User: The target is a Cupin 2 conserved barrel domain protein from Terriglobia.

Target sequence: MWVALASVAAGAPTAEKLRNDKVVSVEITLRPGEGVPVEGRPAVTVYFESGSLAFTPRVGRVEKISVQRGDTVFSRAEAGEIRNTGSSGLHFVRTEFLTDGGSETWGTTGLSPNYKLLIENQCTRVYDIRIPAGTREPQHTHKARVVVCLSGAVLKHLMPDGREEPSTLKTGEVAWRLGSTHIGQNLGKTDLWVIAIEPK

Starting nanobody, numbered sequentially: QVQLVESGGGLVQAGGSLRLSCGASGTSVSILYMGWYRQASGKQRELVASIDIDGDIDYADSVKGRFTISRDNAKNTVYLQMNSLKPEDTAVYYCKALLRTGRVIIDYWGQGTQVTVSS

Predicted complex (target, then binder):
């Protein structure tokens, strides 16, 4: 099925943010009435703006959805079209899984209390990360993941061997982060809010 | 965790009836969409009937007048009443649900239940 890169002109509704052997993440911006085709791969979509949309599968009926900023949607392998049916712009990041996944259940193993498990299935584990300004979380372990940054912050990681690494994230950033064990510390004046998507 | 539980399949003679059910478990779950699909051996999956959050219902032409989809909000369950069954209705029937729990929306597919209509 087609990746969203088919629309690569300046001001196009899609932009590929990252791709590796496990995932492809595409940022999508739809004006009222605009639609974008989506492939029949399982995906996680994170919404940056409130709005109304319709998913029209190739087989079946239109599925109407209202979303808010931070809403996180898992979609099975079903090709179709996402269309903005609202009156304002719609902005989201869609991460598609390129592998068959796995059967292992990870649960909350390794995660800090700042993390809320949102979704776990054969394709992925997804969680919501909130680190308030000026706070430090306990040591925790991530697997390799896509991070979708809803609210950025100035961060550092304290590694088990005592090293310190900068880990600042900007609002709107979509990045691949390797697995690691660390303590996260928010050094800034803004709260961190990230959706993390670990492919299986 | 949210789970879909399908039931009601089986073997029935032509002209008979079956009622399928698909229940969504879990607290604070909203059903945005639920549909019944079927797949006969060697065929592509097709929509049979659906109901959305607004109560809008759709049926495949091949089942109109014979099948009725209905919803019990208190039980978070959707039913497919299948009357006047024909051998052509033989298939594995799947429910699909689009469910919201808080800020999370997930589609779910049931495991399927076999319906066999003998002549």
């Amino acid at each position: 099925m087609w990746v969203a890169l088919a629309s690569v002109a300046a001001g196009a509704p899609t932009a590929e943010k990252l791709r590796n052997d496990k995932v492809v993440s595409v940022e999508i911006t739809l004006r009222p009435g605009e639609g974008v085709p989506v492939e029949g791969r399982p995906a996680v979509t994170v919404y940056f703006e409130s709005g109304s949309l319709a998913f029209t599968p190739r087989v079946g009926r239109v599925e109407k959805i209202s979303v808010q900023r931070g809403d996180t949607v898992f979609s099975r392998a079903e090709a179709g079209e996402i269309r903005n049916t609202g009156s304002s712009g719609l902005h989201f990041v869609r991460t598609e899984f390129l592998t068959d996944g796995g059967s292992e259940t990870w649960g909350t193993t390794g995660l800090s209390p700042n993390y809320k498990l949102l979704i776990e299935n054969q394709c992925t584990r997804v969680y919501d990360i909130r680190i308030p300004a000026g706070t430090r979380e306990p040591q925790h372990t991530h697997k390799a993941r896509v991070v979708v940054c809803l609210s950025g912050a100035v961060l550092k990681h304290l590694m088990p061997d005592g090293r310190e690494e900068p880990s600042t994230l900007k609002t709107g950033e979509v990045a691949w982060r390797l697995g690691s064990t660390h303590i996260g510390q928010n050094l800034g004046k803004t709260d961190l809010w990230v959706i993390a998507i670990e492919p299986k | 965790q949210v789970q879909l539980v399908e039931s009601g399949g089986g073997l029935v003679q032509a002209g008979g009836s079956l009622r399928l059910s698909c229940g969504a478990s879990g607290t604070s779950v909203s059903i945005l969409y639920m549909g019944w699909y079927r797949q006969a051996s060697g065929k592509q999956r097709e929509l049979v009937a659906s109901i959305d959050i607004d109560g809008d219902i759709d049926y495949a032409d091949s089942v109109k007048g014979r099948f009725t989809i209905s919803r019990d909000n208190a039980k978070n369950t959707v039913y497919l009443q299948m009357n006047s069954l024909k051998p052509e209705d033989t298939a594995v029937y799947y429910c699909k649900a689009l469910l919201r729990t808080g800020r999370v929306i997930i589609d779910y597919w049931g495991q399927g239940t076999q319906v066999t209509v003998s002549s």

Reply: All structures and outcomes here are computational predictions about the interface, not measurements.

User: Were the binder to carry glutamate in place of Asp56 and lysine in place of Arg100, how would it fare?

Reply: Likely worse than the starting design, which remains the baseline. Both salt bridges survive, to the target's Lys64 and Asp71 respectively. Lysine, however, loses arginine's hydrogen bond to the backbone of target Ser66, so preserving charge may not be enough.

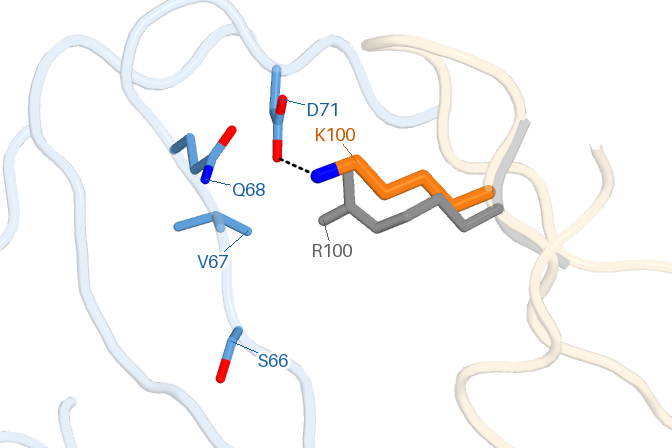
Lysine (orange) in place of binder Arg100 (gray), with target Ser66 and Asp71 (blue). Only one of the repeated predictions is pictured each time, with dashes for its possible hydrogen bonds; only those that persist from model to model count as bonds in the text.

User: Could methionine in place of Leu32, tyrosine in place of Leu98 and glutamine in place of Arg103 boost binding?

Reply: Yes, predicted binding improves, and this becomes the baseline. Tyr98 keeps leucine's contact with target Ile65 and adds packing and a hydrogen bond with Glu63. Gln103 removes a positive charge near target Arg130, keeps the backbone pairing with Thr72, rests against Leu118, and hydrogen-bonds to Asp128 and the Gly70 backbone. Met32 only grazes the target. Any of the three may contribute.

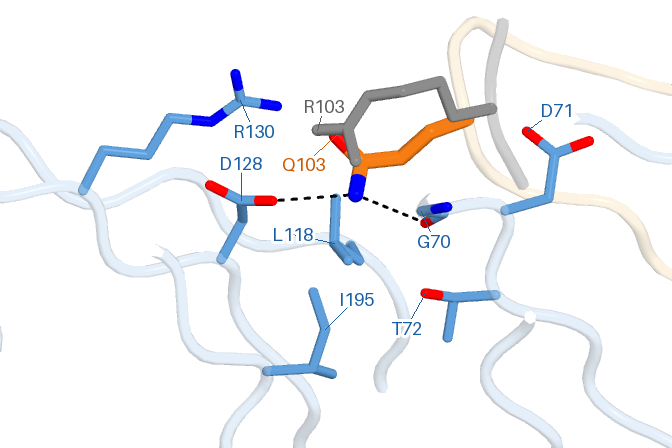
Glutamine in place of binder Arg103, with target Gly70, Thr72, Asp128 and Arg130.

User: What affinity change is expected with aspartate in place of Tyr33, valine in place of Ile53 and arginine in place of Tyr98?

Reply: A large predicted decrease, with no reliable bound structure. Both tyrosines lie against target Glu63 in the baseline. Losing their rings and bringing an acid near that glutamate may be responsible.

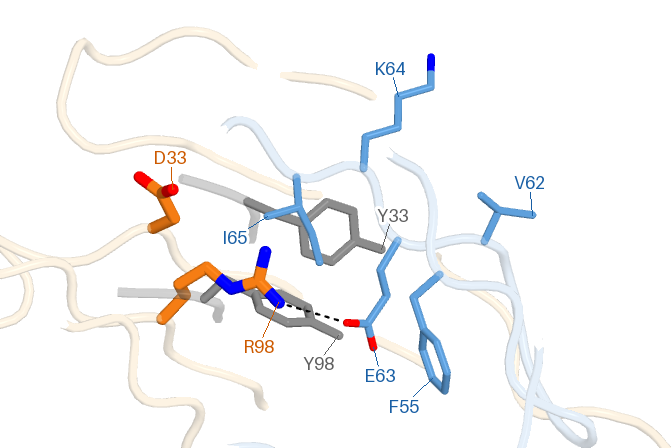
Arginine and aspartate in place of binder Tyr98 and Tyr33, with target Glu63 and Ile65.

User: Would skipping the mutant with leucine in place of Tyr98 and proline in place of Asp107 mean missing a better binder?

Reply: No, predicted binding declines. Leu98 still meets target Ile65, but target Glu63 loses its hydrogen bonds from binder Tyr98 and Tyr37. Pro107 trades polar bonds with target Arg76 for packing against it and Phe74. This mutant alone cannot separate the two effects.

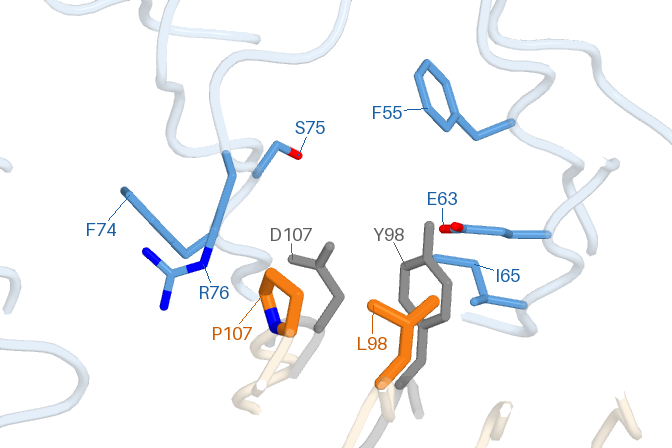
Proline and leucine in place of binder Asp107 and Tyr98, with target Glu63, Ile65 and Arg76.

User: Up, down or flat: how does binding move with arginine in place of Lys96 and aspartate in place of Tyr108?

Reply: Sharply down in the prediction, which yields no trustworthy complex. Lys96 bridges the target's Glu63 and Glu78, while Tyr108 only brushes target Arg76. The bulkier arginine may fit poorly between those acids, though the added aspartate could also hurt.

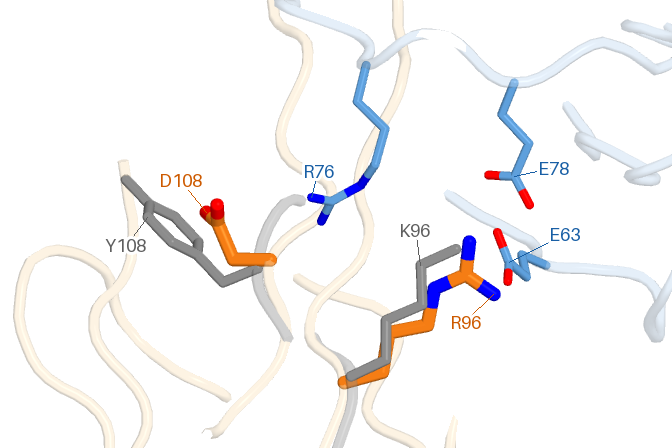
Arginine and aspartate in place of binder Lys96 and Tyr108, overlaid on the baseline pose, with target Glu63, Arg76 and Glu78.

User: How would the binder fare with threonine in place of Asp52, leucine in place of Tyr98 and arginine in place of Gln103?

Reply: Likely far worse than the baseline. Arg103 finds a salt bridge to target Asp71, but the hydrogen bonds from positions 98 and 103 to target Glu63, Gly70 and Asp128 disappear, which plausibly outweighs it. Position 52 hardly reaches target Lys64 either way.

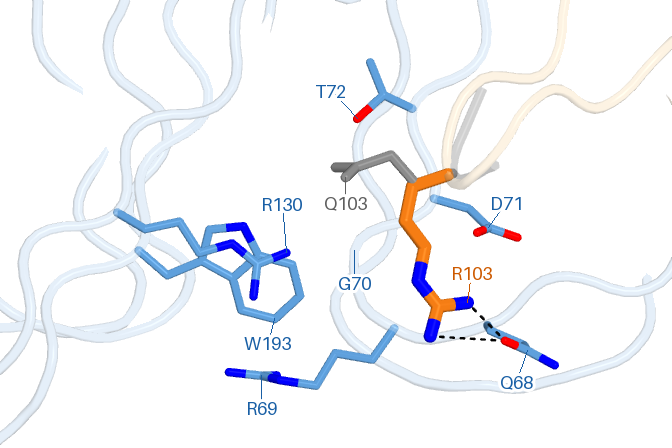
Arginine in place of binder Gln103, with target Gln68, Gly70, Asp71 and Thr72.

User: Could glycine in place of Tyr33, serine in place of Asp58 and phenylalanine in place of Ile106 strengthen binding?

Reply: No, predicted binding falls steeply, and the binder cannot be placed with confidence. The replacements remove a ring that meets target Glu63 and a charge paired with Arg61, while adding bulk near Phe74 and Ile119. Which matters most is unclear.

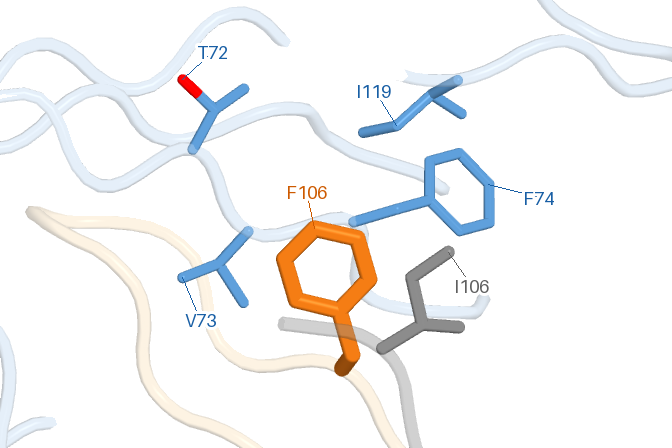
Phenylalanine in place of binder Ile106, overlaid on the baseline pose, with target Phe74 and Ile119.

User: What is the expected affinity change with glutamate in place of Asp52, threonine in place of Val104 and tyrosine in place of Ile105?

Reply: A large computed decrease, without a dependable pose. In the baseline, Ile105 pairs its backbone with target Thr72 and Phe74 like an added strand, and Val104 sits against target Leu118 and Ile119. Extra bulk or polarity may disrupt this greasy stretch.

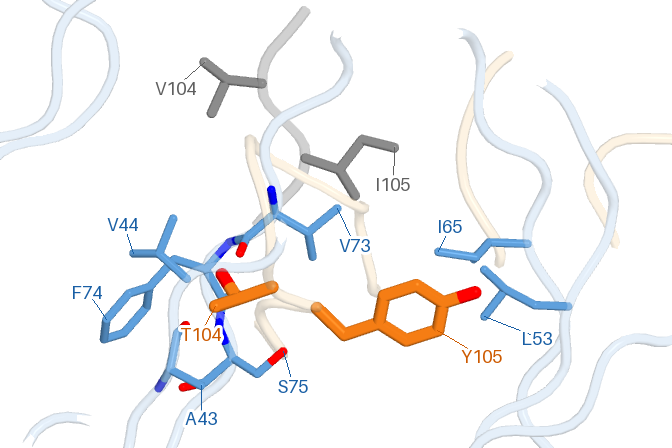
Tyrosine and threonine in place of binder Ile105 and Val104, overlaid on the baseline pose, with target Ile65, Val73 and Phe74.

User: Would I miss a better binder by dropping threonine in place of Asp58, valine in place of Ile106 and proline in place of Asp107?

Reply: No, it is predicted to bind about the same, so the baseline stays. Salt bridges to target Arg61 and Arg76 go, while Val106 and Pro107 settle against target Phe74 and Arg76. Either the packing compensates or those bridges contribute little.

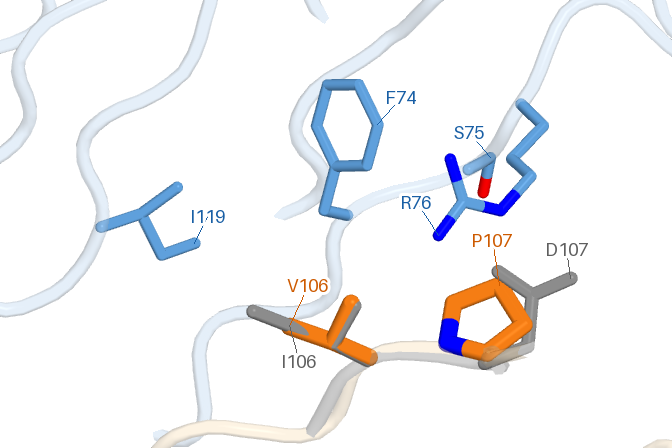
Proline and valine in place of binder Asp107 and Ile106, with target Phe74 and Arg76.

User: Up, down or flat for phenylalanine in place of Ile31 and proline in place of Asp107?

Reply: Up, by prediction, and both join the baseline. Pro107 gives up the salt bridge to target Arg76 but keeps the backbone hydrogen bond, packs there, and removes a negative charge near target Glu78. Binder Ile53 also gains contact with target Lys64. Phe31 makes no lasting contact, so any role it has is unexplained.

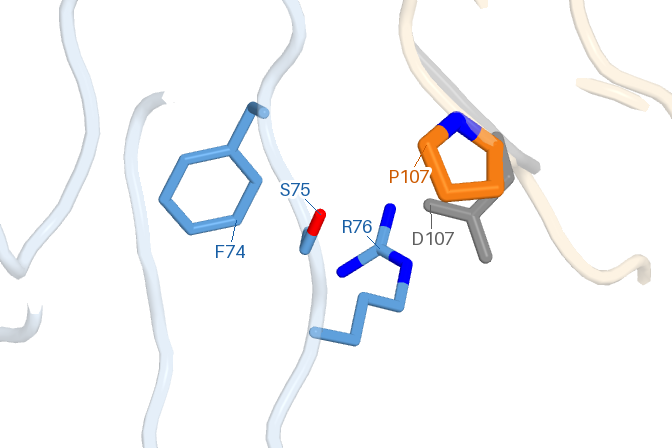
Proline in place of binder Asp107, with target Phe74, Ser75 and Arg76.

User: Were the binder to carry phenylalanine in place of Tyr33 and valine in place of Tyr98, how would it compare?

Reply: Likely worse than the baseline. Phe33 still leans on target Glu63, but the short Val98 loses the hydrogen bond to it and scarcely reaches Ile65. Binder Ile53 also slips off target Ile65. The contacts suggest that position 98 is the greater loss.

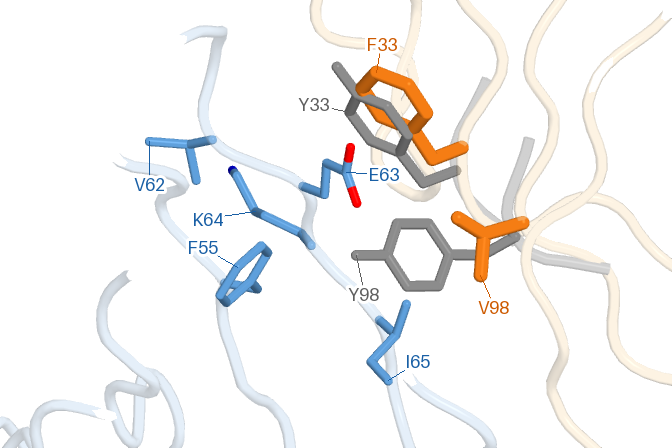
Phenylalanine and valine in place of binder Tyr33 and Tyr98, with target Glu63 and Ile65.

User: Could serine in place of Ile53, phenylalanine in place of Tyr98 and asparagine in place of Tyr108 raise affinity?

Reply: No, modelled affinity drops greatly. Phe98 preserves the packing but lacks the hydroxyl that bonds to target Glu63. Ser53 loses hold of target Lys64 and Ile65, and Asn108 loses a faint contact with target Arg76. These losses may add up.

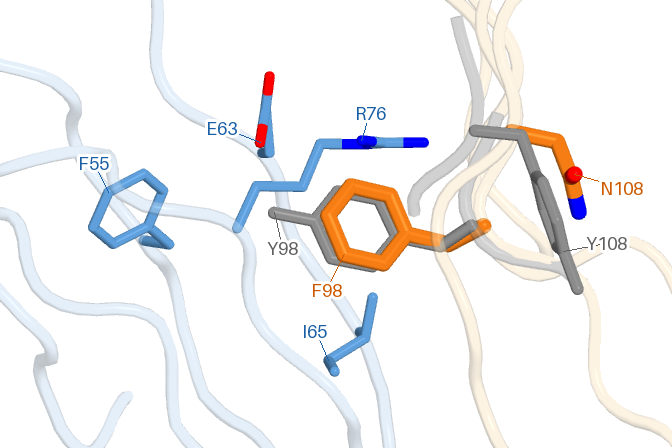
Phenylalanine and asparagine in place of binder Tyr98 and Tyr108, with target Glu63, Ile65 and Arg76.

User: What affinity change is expected from threonine in place of Tyr33 and leucine in place of both Ile105 and Ile106?

Reply: A large predicted decrease, leaving the binding mode uncertain. Isoleucine branches near the backbone and favors strands, so leucines may support the pairing with target Thr72 and Phe74 less well. Losing Tyr33's contact with target Glu63 is another possible cause.

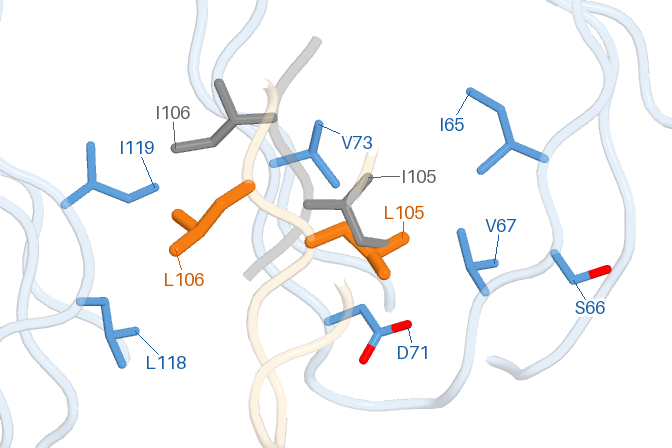
Leucines in place of binder Ile105 and Ile106, with target Val73 and Ile119.

User: Would omitting asparagine in place of Asp52, histidine in place of Asp58 and serine in place of Tyr108 cost me a better binder?

Reply: Yes, keep it: predicted binding improves, making this the baseline. Where aspartate only skims target Lys64, Asn52 packs against it and hydrogen-bonds to its backbone, perhaps because an amide can donate a hydrogen bond. His58 exchanges the salt bridge with target Arg61 for a hydrogen bond and packing. Position 108 stays peripheral. The individual contributions remain unresolved.

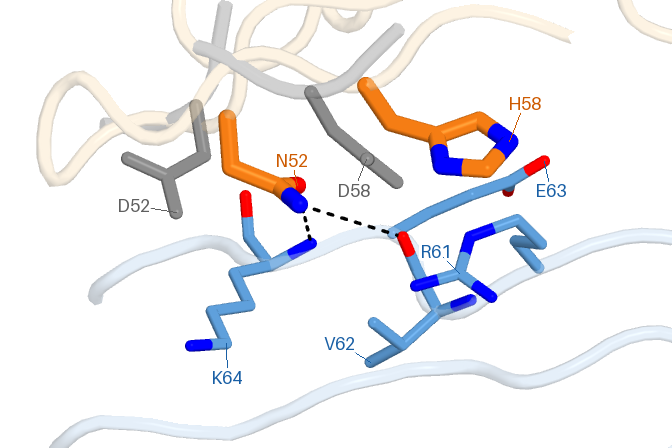
Asparagine and histidine in place of binder Asp52 and Asp58, with target Arg61 and Lys64.

User: Up, down or flat with valine in place of Asn52, histidine in place of Tyr98 and tyrosine in place of Ile105?

Reply: Far down, as computed, and no convincing complex emerges. Valine's side chain cannot hydrogen-bond to target Lys64, histidine may fall short of target Glu63, and tyrosine may crowd the strand pairing beside target Val73.

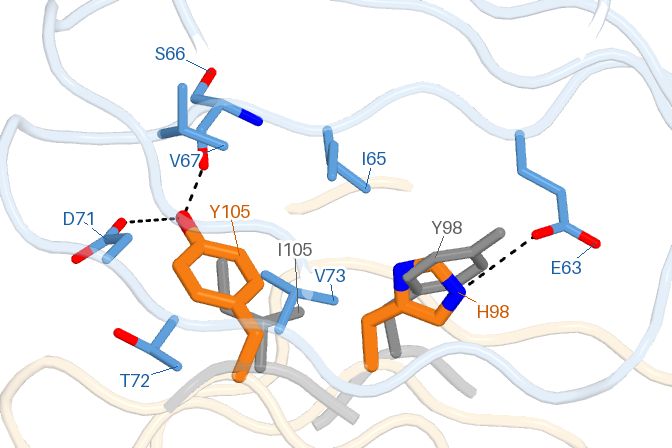
Tyrosine and histidine in place of binder Ile105 and Tyr98, with target Glu63, Ile65 and Val73.

User: How would the binder fare with phenylalanine in place of Asp54, serine in place of Tyr98 and glutamate in place of Gly102?

Reply: Likely far worse, with no settled pose. It gives up Asp54's salt bridge to target Lys64 and Tyr98's grip on target Glu63 and Ile65. Glu102 might also be repelled by target Asp71.

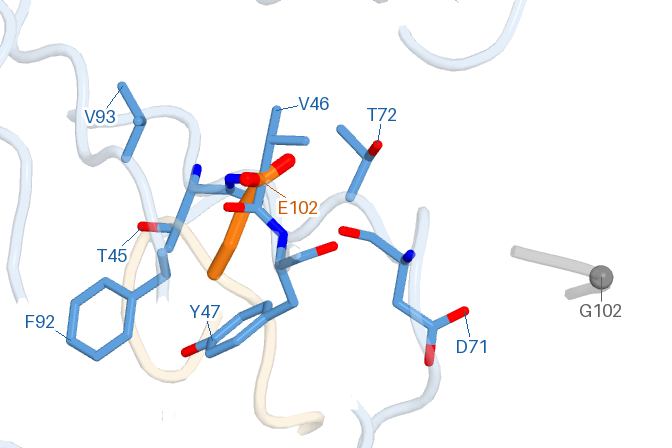
Glutamate in place of binder Gly102, overlaid on the baseline pose, with target Asp71 and Thr72.

User: Could valine in place of Ile53, asparagine in place of Arg100 and leucine in place of Ser108 boost binding?

Reply: No, predicted binding is much weaker, and the binder sits differently. Position 53 leaves target Lys64, Ile65 and Ser66 for Leu117, and neither Asn100 nor Leu108 holds a contact. Losing Arg100's bonds to target Ser66 and Asp71 may help unseat it.

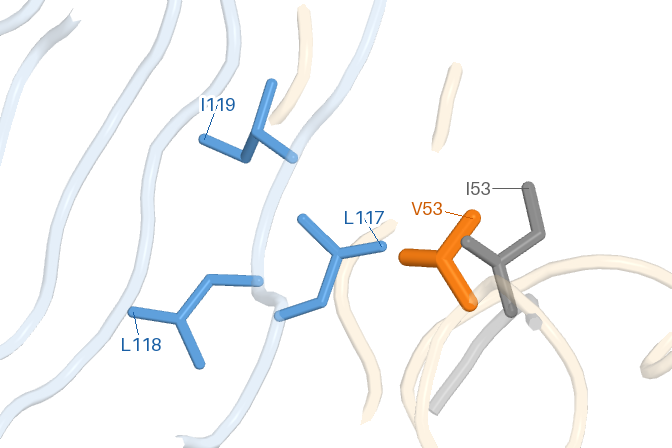
Valine in place of binder Ile53, with the baseline overlaid on the new pose and target Leu117, Leu118 and Ile119.

User: What is the expected affinity change with threonine in place of Val104, glutamate in place of Ile105 and alanine in place of Ser108?

Reply: A large decrease is predicted, with no reliable placement. Glu105 would put a charge beside the target's nonpolar Val73 and acidic Asp71, and Thr104 a hydroxyl against target Leu118 and Ile119. Both seem likelier causes than the peripheral alanine.

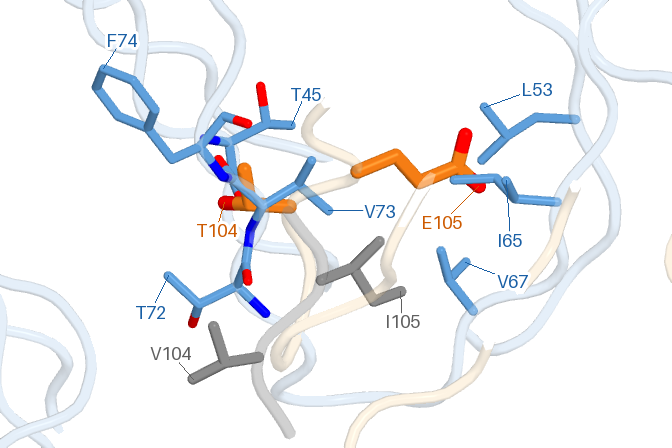
Glutamate and threonine in place of binder Ile105 and Val104, overlaid on the baseline pose, with target Ile65, Val73 and Phe74.

User: Which design is best overall, and what does this target want?

Reply: The best carries Phe31, Met32, Asn52, His58, Tyr98, Gln103, Pro107 and Ser108. It is predicted to bind far better than the start, with a confidently modelled interface.

Final sequence: QVQLVESGGGLVQAGGSLRLSCGASGTSVSFMYMGWYRQASGKQRELVASINIDGDIHYADSVKGRFTISRDNAKNTVYLQMNSLKPEDTAVYYCKAYLRTGQVIIPSWGQGTQVTVSS

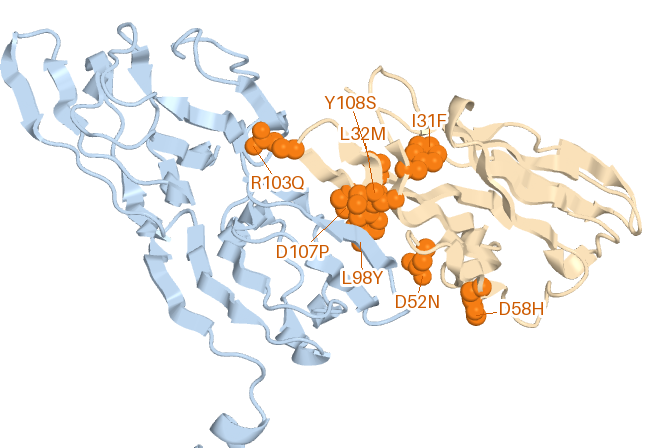
The final complex, with the target pale blue, the binder pale orange and the replaced side chains as orange spheres.

The predictions favor a CDR3 loop that pairs its backbone with target Thr72 and Phe74, using nonpolar, branched Val104 and Ile105, flanked by neutral, hydrogen-bonding Gln103 and by Pro107. Around target Glu63, they favor Tyr98's ring and hydroxyl, an aromatic at 33, Tyr37's hydrogen bond and Lys96's positive charge.

Along target Lys64 to Ser66, they favor Asn52's amide, Ile53's bulk, the acids Asp54 and Asp56, and Arg100, which also bridges to target Asp71. Binder position 58 does not appear to need a negative charge opposite target Arg61.

They argue against bulky or charged residues at binder position 105, shrinking 33 or 53, and replacing Tyr98 or Arg100. Since every mutant combines replacements, these preferences for single positions remain inferences.